# A minibinder against the dioxygenase beta subunit

This site on the beta subunit of 3-phenylpropionate/cinnamic acid dioxygenase mixes exposed hydrophobic side chains with charged ones, across a helix, a strand and the neighbouring loops. A binder has to cover the nonpolar surface without stripping water from charges it cannot satisfy.

Target sequence: MNQVVDVLKPQPVWRSIGLELYHDISQFLYAEAQLLDDWKFRDWLDILSEDMLYTLKTTTNAQTRDRRKSIAPPSTWIYHDDKFVLERRIAKLETGMSWSEEPPSRTRHLITNIRVEPTEQADEYLVYSNYLLYRSQKEKDILIYVGKRVDLIRKNEESSLGWSIAKRDITLDQATLTSHNITVFF

Starting binder, 68 residues: GLEDMEVLFYSKEHKVVEVKFELDGEIYEVFVFLDEDGIWNAYPANKLVDLTDDEVQELIDLAKKTLQ

In silico complex, binder last:
Amino acid sequence: MNQVVDVLKPQPVWRSIGLELYHDISQFLYAEAQLLDDWKFRDWLDILSEDMLYTLKTTTNAQTRDRRKSIAPPSTWIYHDDKFVLERRIAKLETGMSWSEEPPSRTRHLITNIRVEPTEQADEYLVYSNYLLYRSQKEKDILIYVGKRVDLIRKNEESSLGWSIAKRDITLDQATLTSHNITVFF
Amino acid sequence: GLEDMEVLFYSKEHKVVEVKFELDGEIYEVFVFLDEDGIWNAYPANKLVDLTDDEVQELIDLAKKTLQ
Repeated sequence: MNQVVDVLKPQPVWRSIGLELYHDISQFLYAEAQLLDDWKFRDWLDILSEDMLYTLKTTTNAQTRDRRKSIAPPSTWIYHDDKFVLERRIAKLETGMSWSEEPPSRTRHLITNIRVEPTEQADEYLVYSNYLLYRSQKEKDILIYVGKRVDLIRKNEESSLGWSIAKRDITLDQATLTSHNITVFF
Repeated sequence: GLEDMEVLFYSKEHKVVEVKFELDGEIYEVFVFLDEDGIWNAYPANKLVDLTDDEVQELIDLAKKTLQ
């Protein structure tokens, strides 16, 4: 009988994450989404770490170059924000709310398929999630966004939710956004 | 070319400039920033816009002037 061989099998990385930690991070992501859906944008900004990086690349990258004028392809970011730029976007939203001509979109974030992986830092985790984001601006502009996020989430007892987001890398499964207006948070 | 370019906001510390302009009768806003590799980038602030290389260079030139 060769039972020793079974103890040498590698284990899936998800088994190193305890149930309490997984539950706590999942609750954090649900509470964070609720801040956005309740238009609590300043509360949301406050749970971002000071080194926040918030990224979304476009999938459109067709490009033609003359051979003598060949240059590196230009950046195709839809978002490439630090916390400072995110605050600027929120300030713009707050201006629209005050004048009622541009209220924020009504949103509903459905966050699912949450997976948590350790990093080399004991207080930081890679957290994967899928999102379905319902967006409505006035009754005629209903949009659905679907994709995934890869987050770097850092333990922070001074955060109102006990965690901070240090990085959010967003993938949008649509080849082209169905609305050109991008004043929404993922 | 881009019409009525206006700087809405800038930060020398964060190396970013927000520019408003008109293109084909529509108003657009973009962020223009210098990344850590020394490469200038432009990306949308309010709605998506397809810009030519020359239009992106107009925005970069304005951002460089603004951050001087």

All structures here are predicted, and changes in binding are judged by a computed score rather than by experiment. Each variant is built on the reference, the best design so far.

## The binder's sheet against the target helix

Ser11Asn, in the binder's first strand, improves predicted binding and becomes the reference. Both serine and asparagine lie against target Phe84, and the binder shifts on the target. The larger amide may settle differently against the ring, though the contacts show no clear cause.

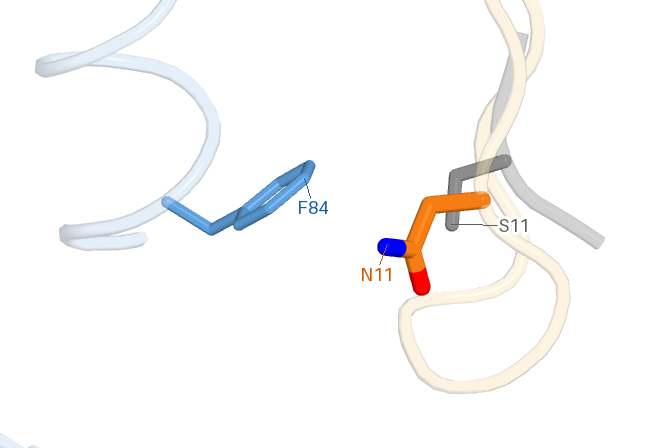
Ser11Asn beside target Phe84, with the old side chain gray, the new one orange and the target blue. Dashes in these pictures mark polar contacts in a single prediction; the text goes by what most predictions agree on, which may be fewer bonds.

Phe33His, in the third strand, is expected to give a stronger binder and is carried forward. Phenylalanine rested on target His80, whereas histidine only grazes target His80, Asp82 and Val85. Binder Asp35 now reaches target His80 and binder Asn41 hydrogen-bonds to target Trp77, while binder His14 and Tyr43 lose bonds to the target's aspartates. A smaller, more polar ring may suit this partly acidic patch.

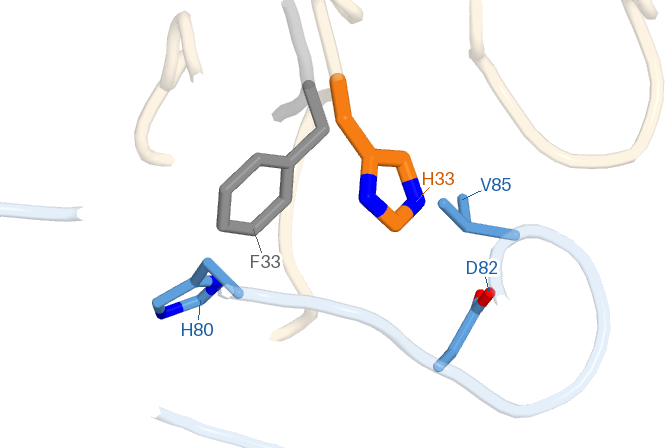
Phe33His with target His80, Asp82 and Val85.

Phe31Asp + His33Lys + Ala45Tyr is far inferior by the score. Binder Phe31 covered target Val85, Arg88 and Arg89; aspartate gives that up and sits near the like charge of target Asp81. Lys33 pairs with that same Asp81 and Tyr45 leans on target Arg89 and Lys92, but the pose moves and binder Asn41 leaves target Trp77. Losing the aromatic cover is a plausible cause, though it is not tested alone.

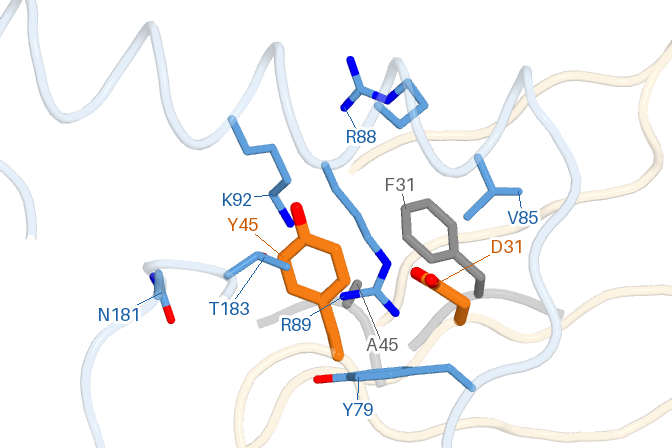
Ala45Tyr and Phe31Asp among target Tyr79, Val85, Arg88, Arg89 and Lys92.

## The fourth strand and the periphery

With Pro44Tyr, predicted binding is greatly reduced. This fourth-strand proline fitted against target Ile78 and Ile182, its backbone hydrogen-bonded to target Arg89. Tyrosine makes only glancing contact, and binder Asn41 and Leu48 lose their hold on target Trp77 and Ile78, respectively. The compact, rigid proline probably helps seat this whole segment.

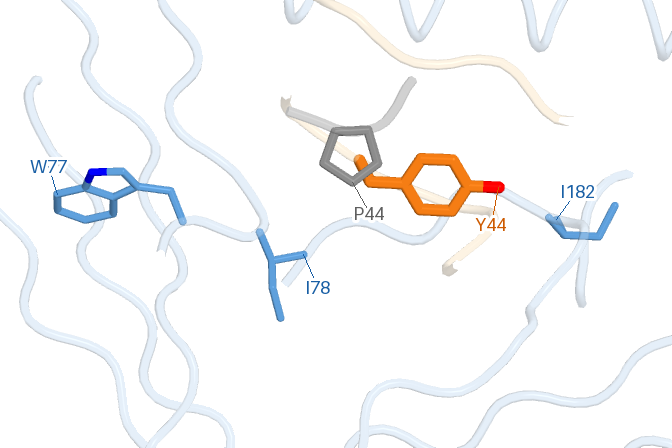
Pro44Tyr near target Trp77, Ile78 and Ile182.

His33Lys + Asp53Ile is expected to be a weaker binder. Lysine turns histidine's light contacts into a salt bridge with target Asp82 and packing against Val85. In the binder's helix, Ile53 meets target Ile71, in a loop the aspartate only brushed. These gains may be outweighed by the loss of binder Asp35's contact with target His80 and of Asn41's hydrogen bond to target Trp77.

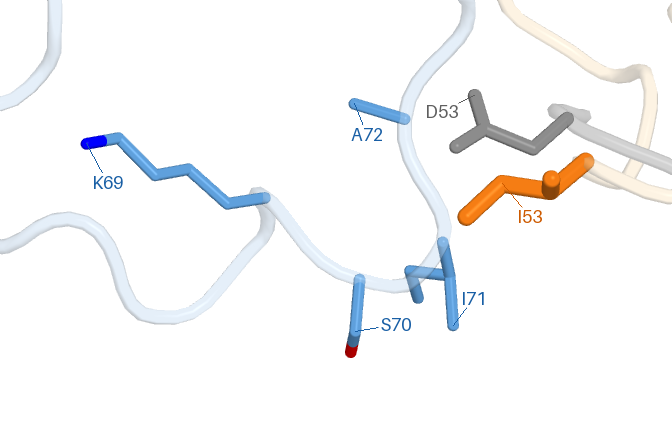
Asp53Ile by target Ser70, Ile71 and Ala72, with the old binder laid onto the new pose.

Asp50Lys leaves predicted binding essentially unchanged, so the reference stands. This loop residue loses its backbone hydrogen bond to target Arg65 and finds no lasting partner, suggesting that the bond contributes little.

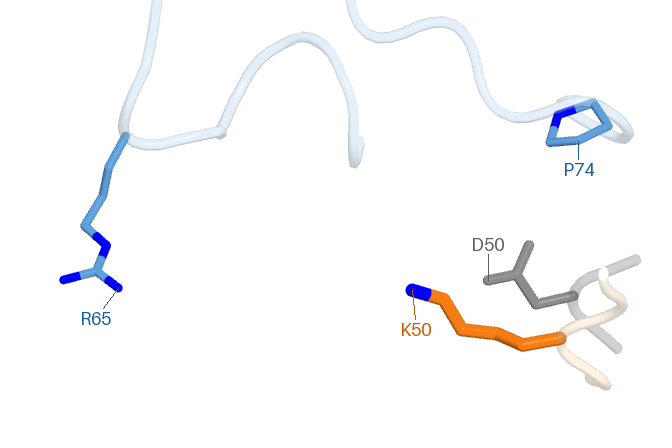
Asp50Lys with target Arg65 and Pro74.

Asp24Trp, in another loop, is about level by the score and is not kept. Neither residue holds a contact with the target, so the added hydrophobic surface apparently has nothing to cover.

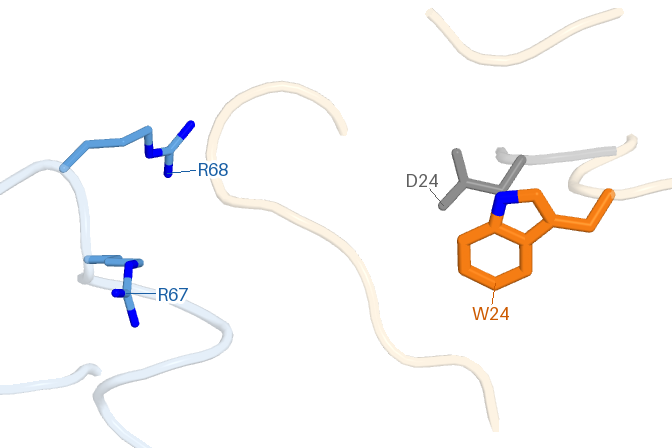
Asp24Trp with target Arg67 and Arg68.

Predicted binding is reduced for Ala42Leu + Tyr43Ser + Leu48His. Leu42 extends backbone bonding from target Ser75 to Trp77. Ser43 still touches that tryptophan and reaches target Tyr79 and Arg89, but lacks tyrosine's packing and hydrogen bond with target His80. His48 merely skims the target, where leucine sat against Ile78 and Ile182. Either loss of packing could account for the decline.

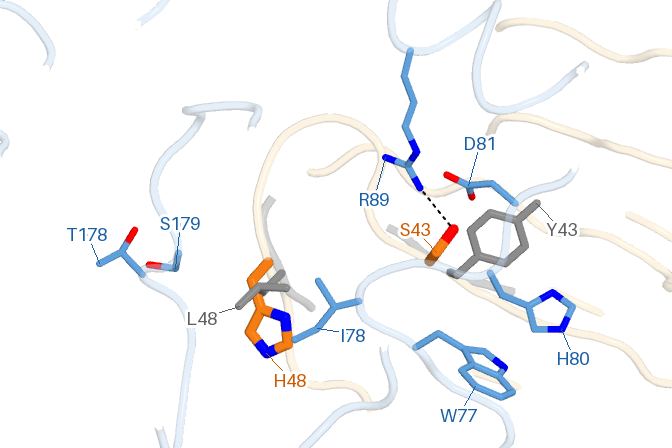
Tyr43Ser and Leu48His with target Trp77, Ile78, His80, Arg89 and Ser179.

Glu55Trp makes no appreciable difference to predicted binding and is left behind. The helix gives up a salt bridge to target Arg65, and tryptophan finds no steady contact. Peripheral ion pairs often gain little over their interactions with water, which may be the case here.

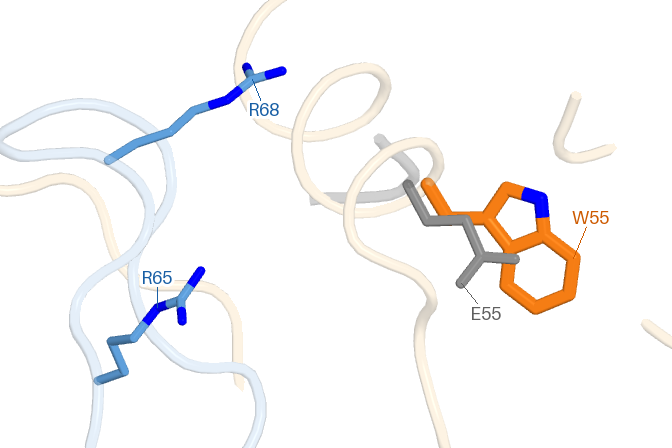
Glu55Trp with target Arg65 and Arg68.

## The loop near the target's C terminus

Asp4Asn + Leu48Ile + Asp50Asn is superior by the score, and all three loop replacements enter the reference. Ile48 keeps leucine's contact with target Ile182, lets go of Ile78 and forms a backbone-to-backbone hydrogen bond with target His180. Asn50 retains the backbone bond to target Arg65, while position 4 has no stable contact in either form. Beta-branched isoleucine may favor an extended backbone, but the removal of negative charge could also matter.

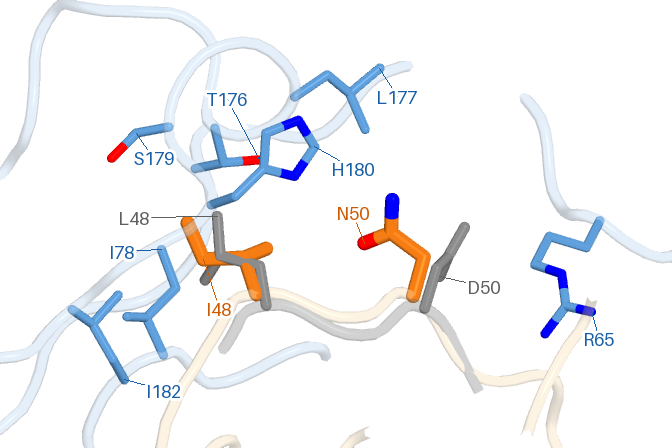
Leu48Ile and Asp50Asn with target Arg65, Ile78, His180 and Ile182.

Reversing one of these, Asn50Asp, leaves predicted binding much the same, and Asn50 stays. Aspartate loses the bond to target Arg65 and just brushes Thr178. The preceding gain therefore probably owes more to binder Ile48, Asn4 or both.

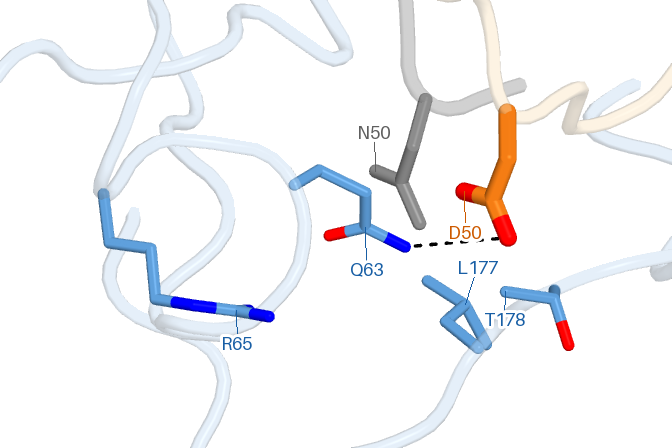
Asn50Asp with target Arg65 and Thr178.

## Around the helix's charged and aromatic face

Glu29Tyr + Tyr43His is expected to be a much weaker binder. Third-strand Glu29 paired with target Lys92, and tyrosine exchanges that salt bridge for contact with target Trp99. His43 stays against target Trp77 and His80, but loses Val85 and hydrogen-bonds to Asp81 instead of the His80 backbone. Binder His33 also parts from target Asp82 and Val85. The effects of the two replacements cannot be separated.

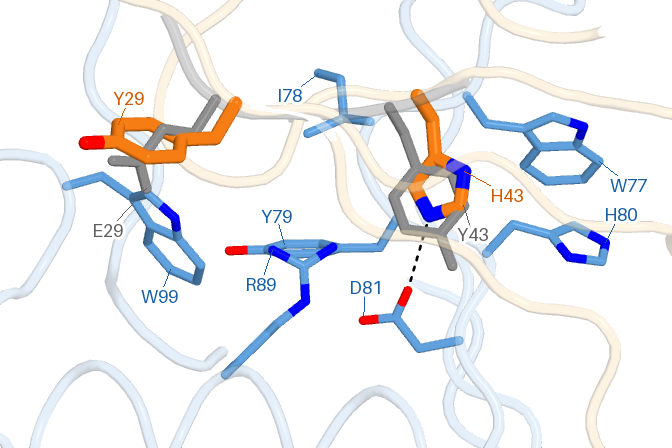
Tyr43His and Glu29Tyr with target Trp77, His80, Asp81 and Trp99.

Phe9Glu + Ile48Leu sharply reduces predicted binding. In the first strand, Phe9 lay across target Phe84 and Arg88. Glutamate instead forms a salt bridge with that arginine, while binder Glu18 loses its own bridge to it and its packing against target Lys92. Leu48 keeps the backbone bond to target His180 and adds contacts with Ile78 and Leu177. The rearranged charges may be costly, but the leucine cannot be ruled out.

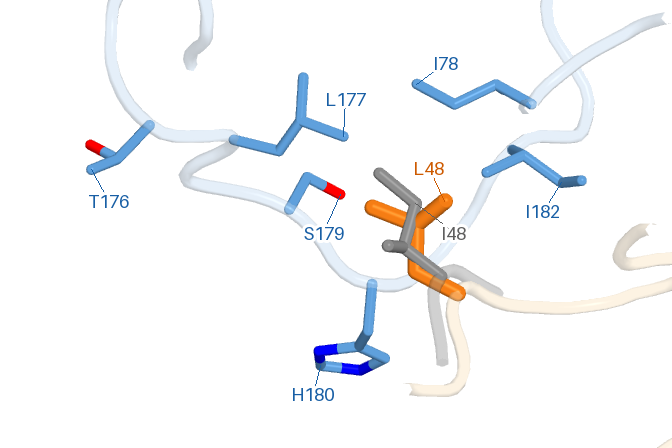
Ile48Leu among target Ile78, Leu177, His180 and Ile182.

His14Phe + Leu23Gln is inferior by the score. Loop position 14 lies against target Phe84 with either ring, while second-strand Gln23 loses leucine's contact with target Arg65. That loss may contribute, as may the change in ring polarity.

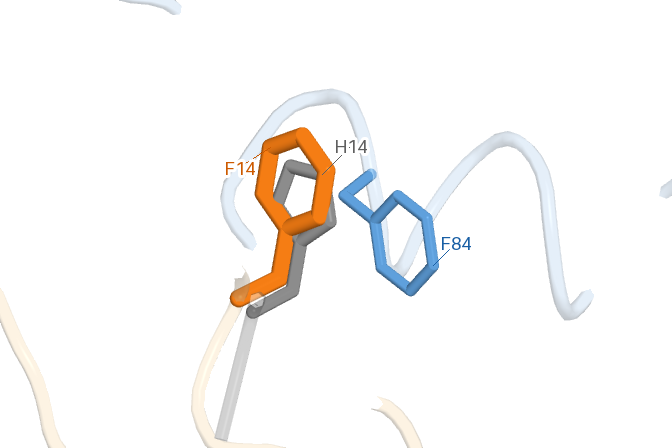
His14Phe beside target Phe84.

Ala45Asp is expected to make a far weaker binder. The loop alanine lightly touched target Arg89, Lys92 and Ile182; aspartate gains a salt bridge to the lysine and a backbone bond to the arginine. These contacts do not explain the result, although dehydrating a carboxylate may cost more than the ion pair repays.

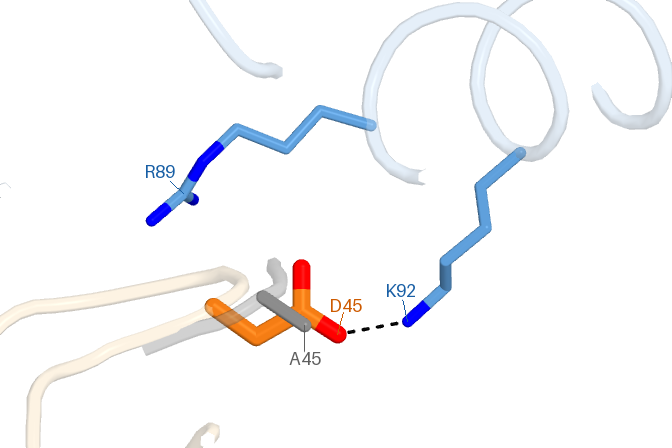
Ala45Asp with target Arg89 and Lys92.

With Phe9Asp + Leu34Pro, predicted binding is improved, and both replacements are kept. Asp9 gives up the ring's packing and only grazes target Arg88, while third-strand position 34 has no steady target contact before or after. Binder Val16 gains contact with target Val85, binder Phe31 reaches target Lys92, and binder Glu36 hydrogen-bonds to target His80. Proline may adjust the strand, but neither replacement is isolated. The bridge from binder Glu18 to target Arg88 disappears here too, so its loss alone is unlikely to explain Phe9Glu + Ile48Leu.

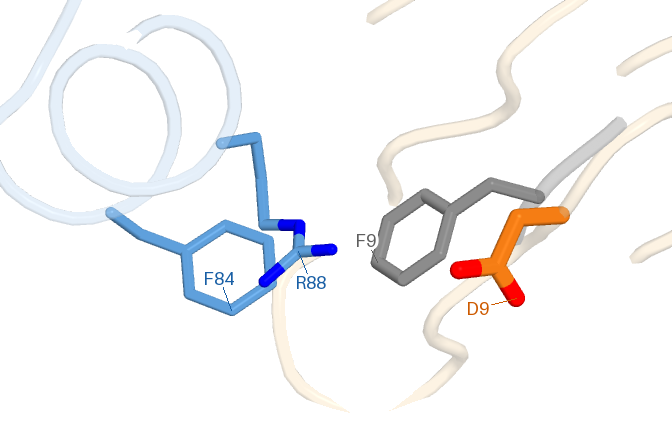
Phe9Asp with target Phe84 and Arg88.

## The interface as a whole

The best design carries Asp4Asn + Phe9Asp + Ser11Asn + Phe33His + Leu34Pro + Leu48Ile + Asp50Asn, and is expected to be a much stronger binder than the start.

Final sequence: GLENMEVLDYNKEHKVVEVKFELDGEIYEVFVHPDEDGIWNAYPANKIVNLTDDEVQELIDLAKKTLQ

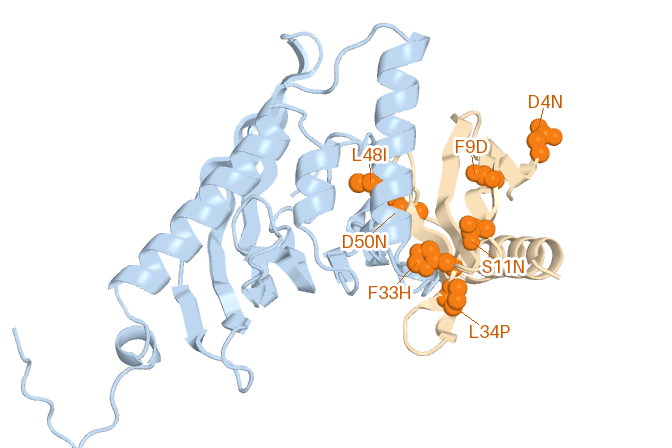
The final complex, with the target pale blue, the binder pale orange and side chains that differ from the start as orange spheres.

The predictions favor a sheet that lays nonpolar side chains over the target helix: binder Val16 on target Phe84 and Val85, and binder Phe31 across target Val85, Arg88, Arg89 and Lys92. Polar residues surround them, with binder Asn11 and His14 at target Phe84, and binder Glu18 and Glu29 paired with target Lys92. Along the target strand, they favor binder His33 near target His80, an aromatic Tyr43 against target Trp77 and His80, and a compact Pro44 on target Ile78. The following binder loop does best with a small Ala45, a backbone bond from Asn46 to target Ile182, and an aliphatic Ile48 against target Ile78, Leu177 and Ile182.

Single replacements support the choices at binder positions 11, 33, 44 and 45; the others rest on combined replacements or modelled contacts. The predictions argue against a bulky ring at 44 or an acid at 45 and, less directly, against lysine at 33 or giving up Glu29, Phe31 or Tyr43. They are largely indifferent to the replacements tried at 24, 50 and 55, and a new salt bridge is not in itself a sign of better predicted binding.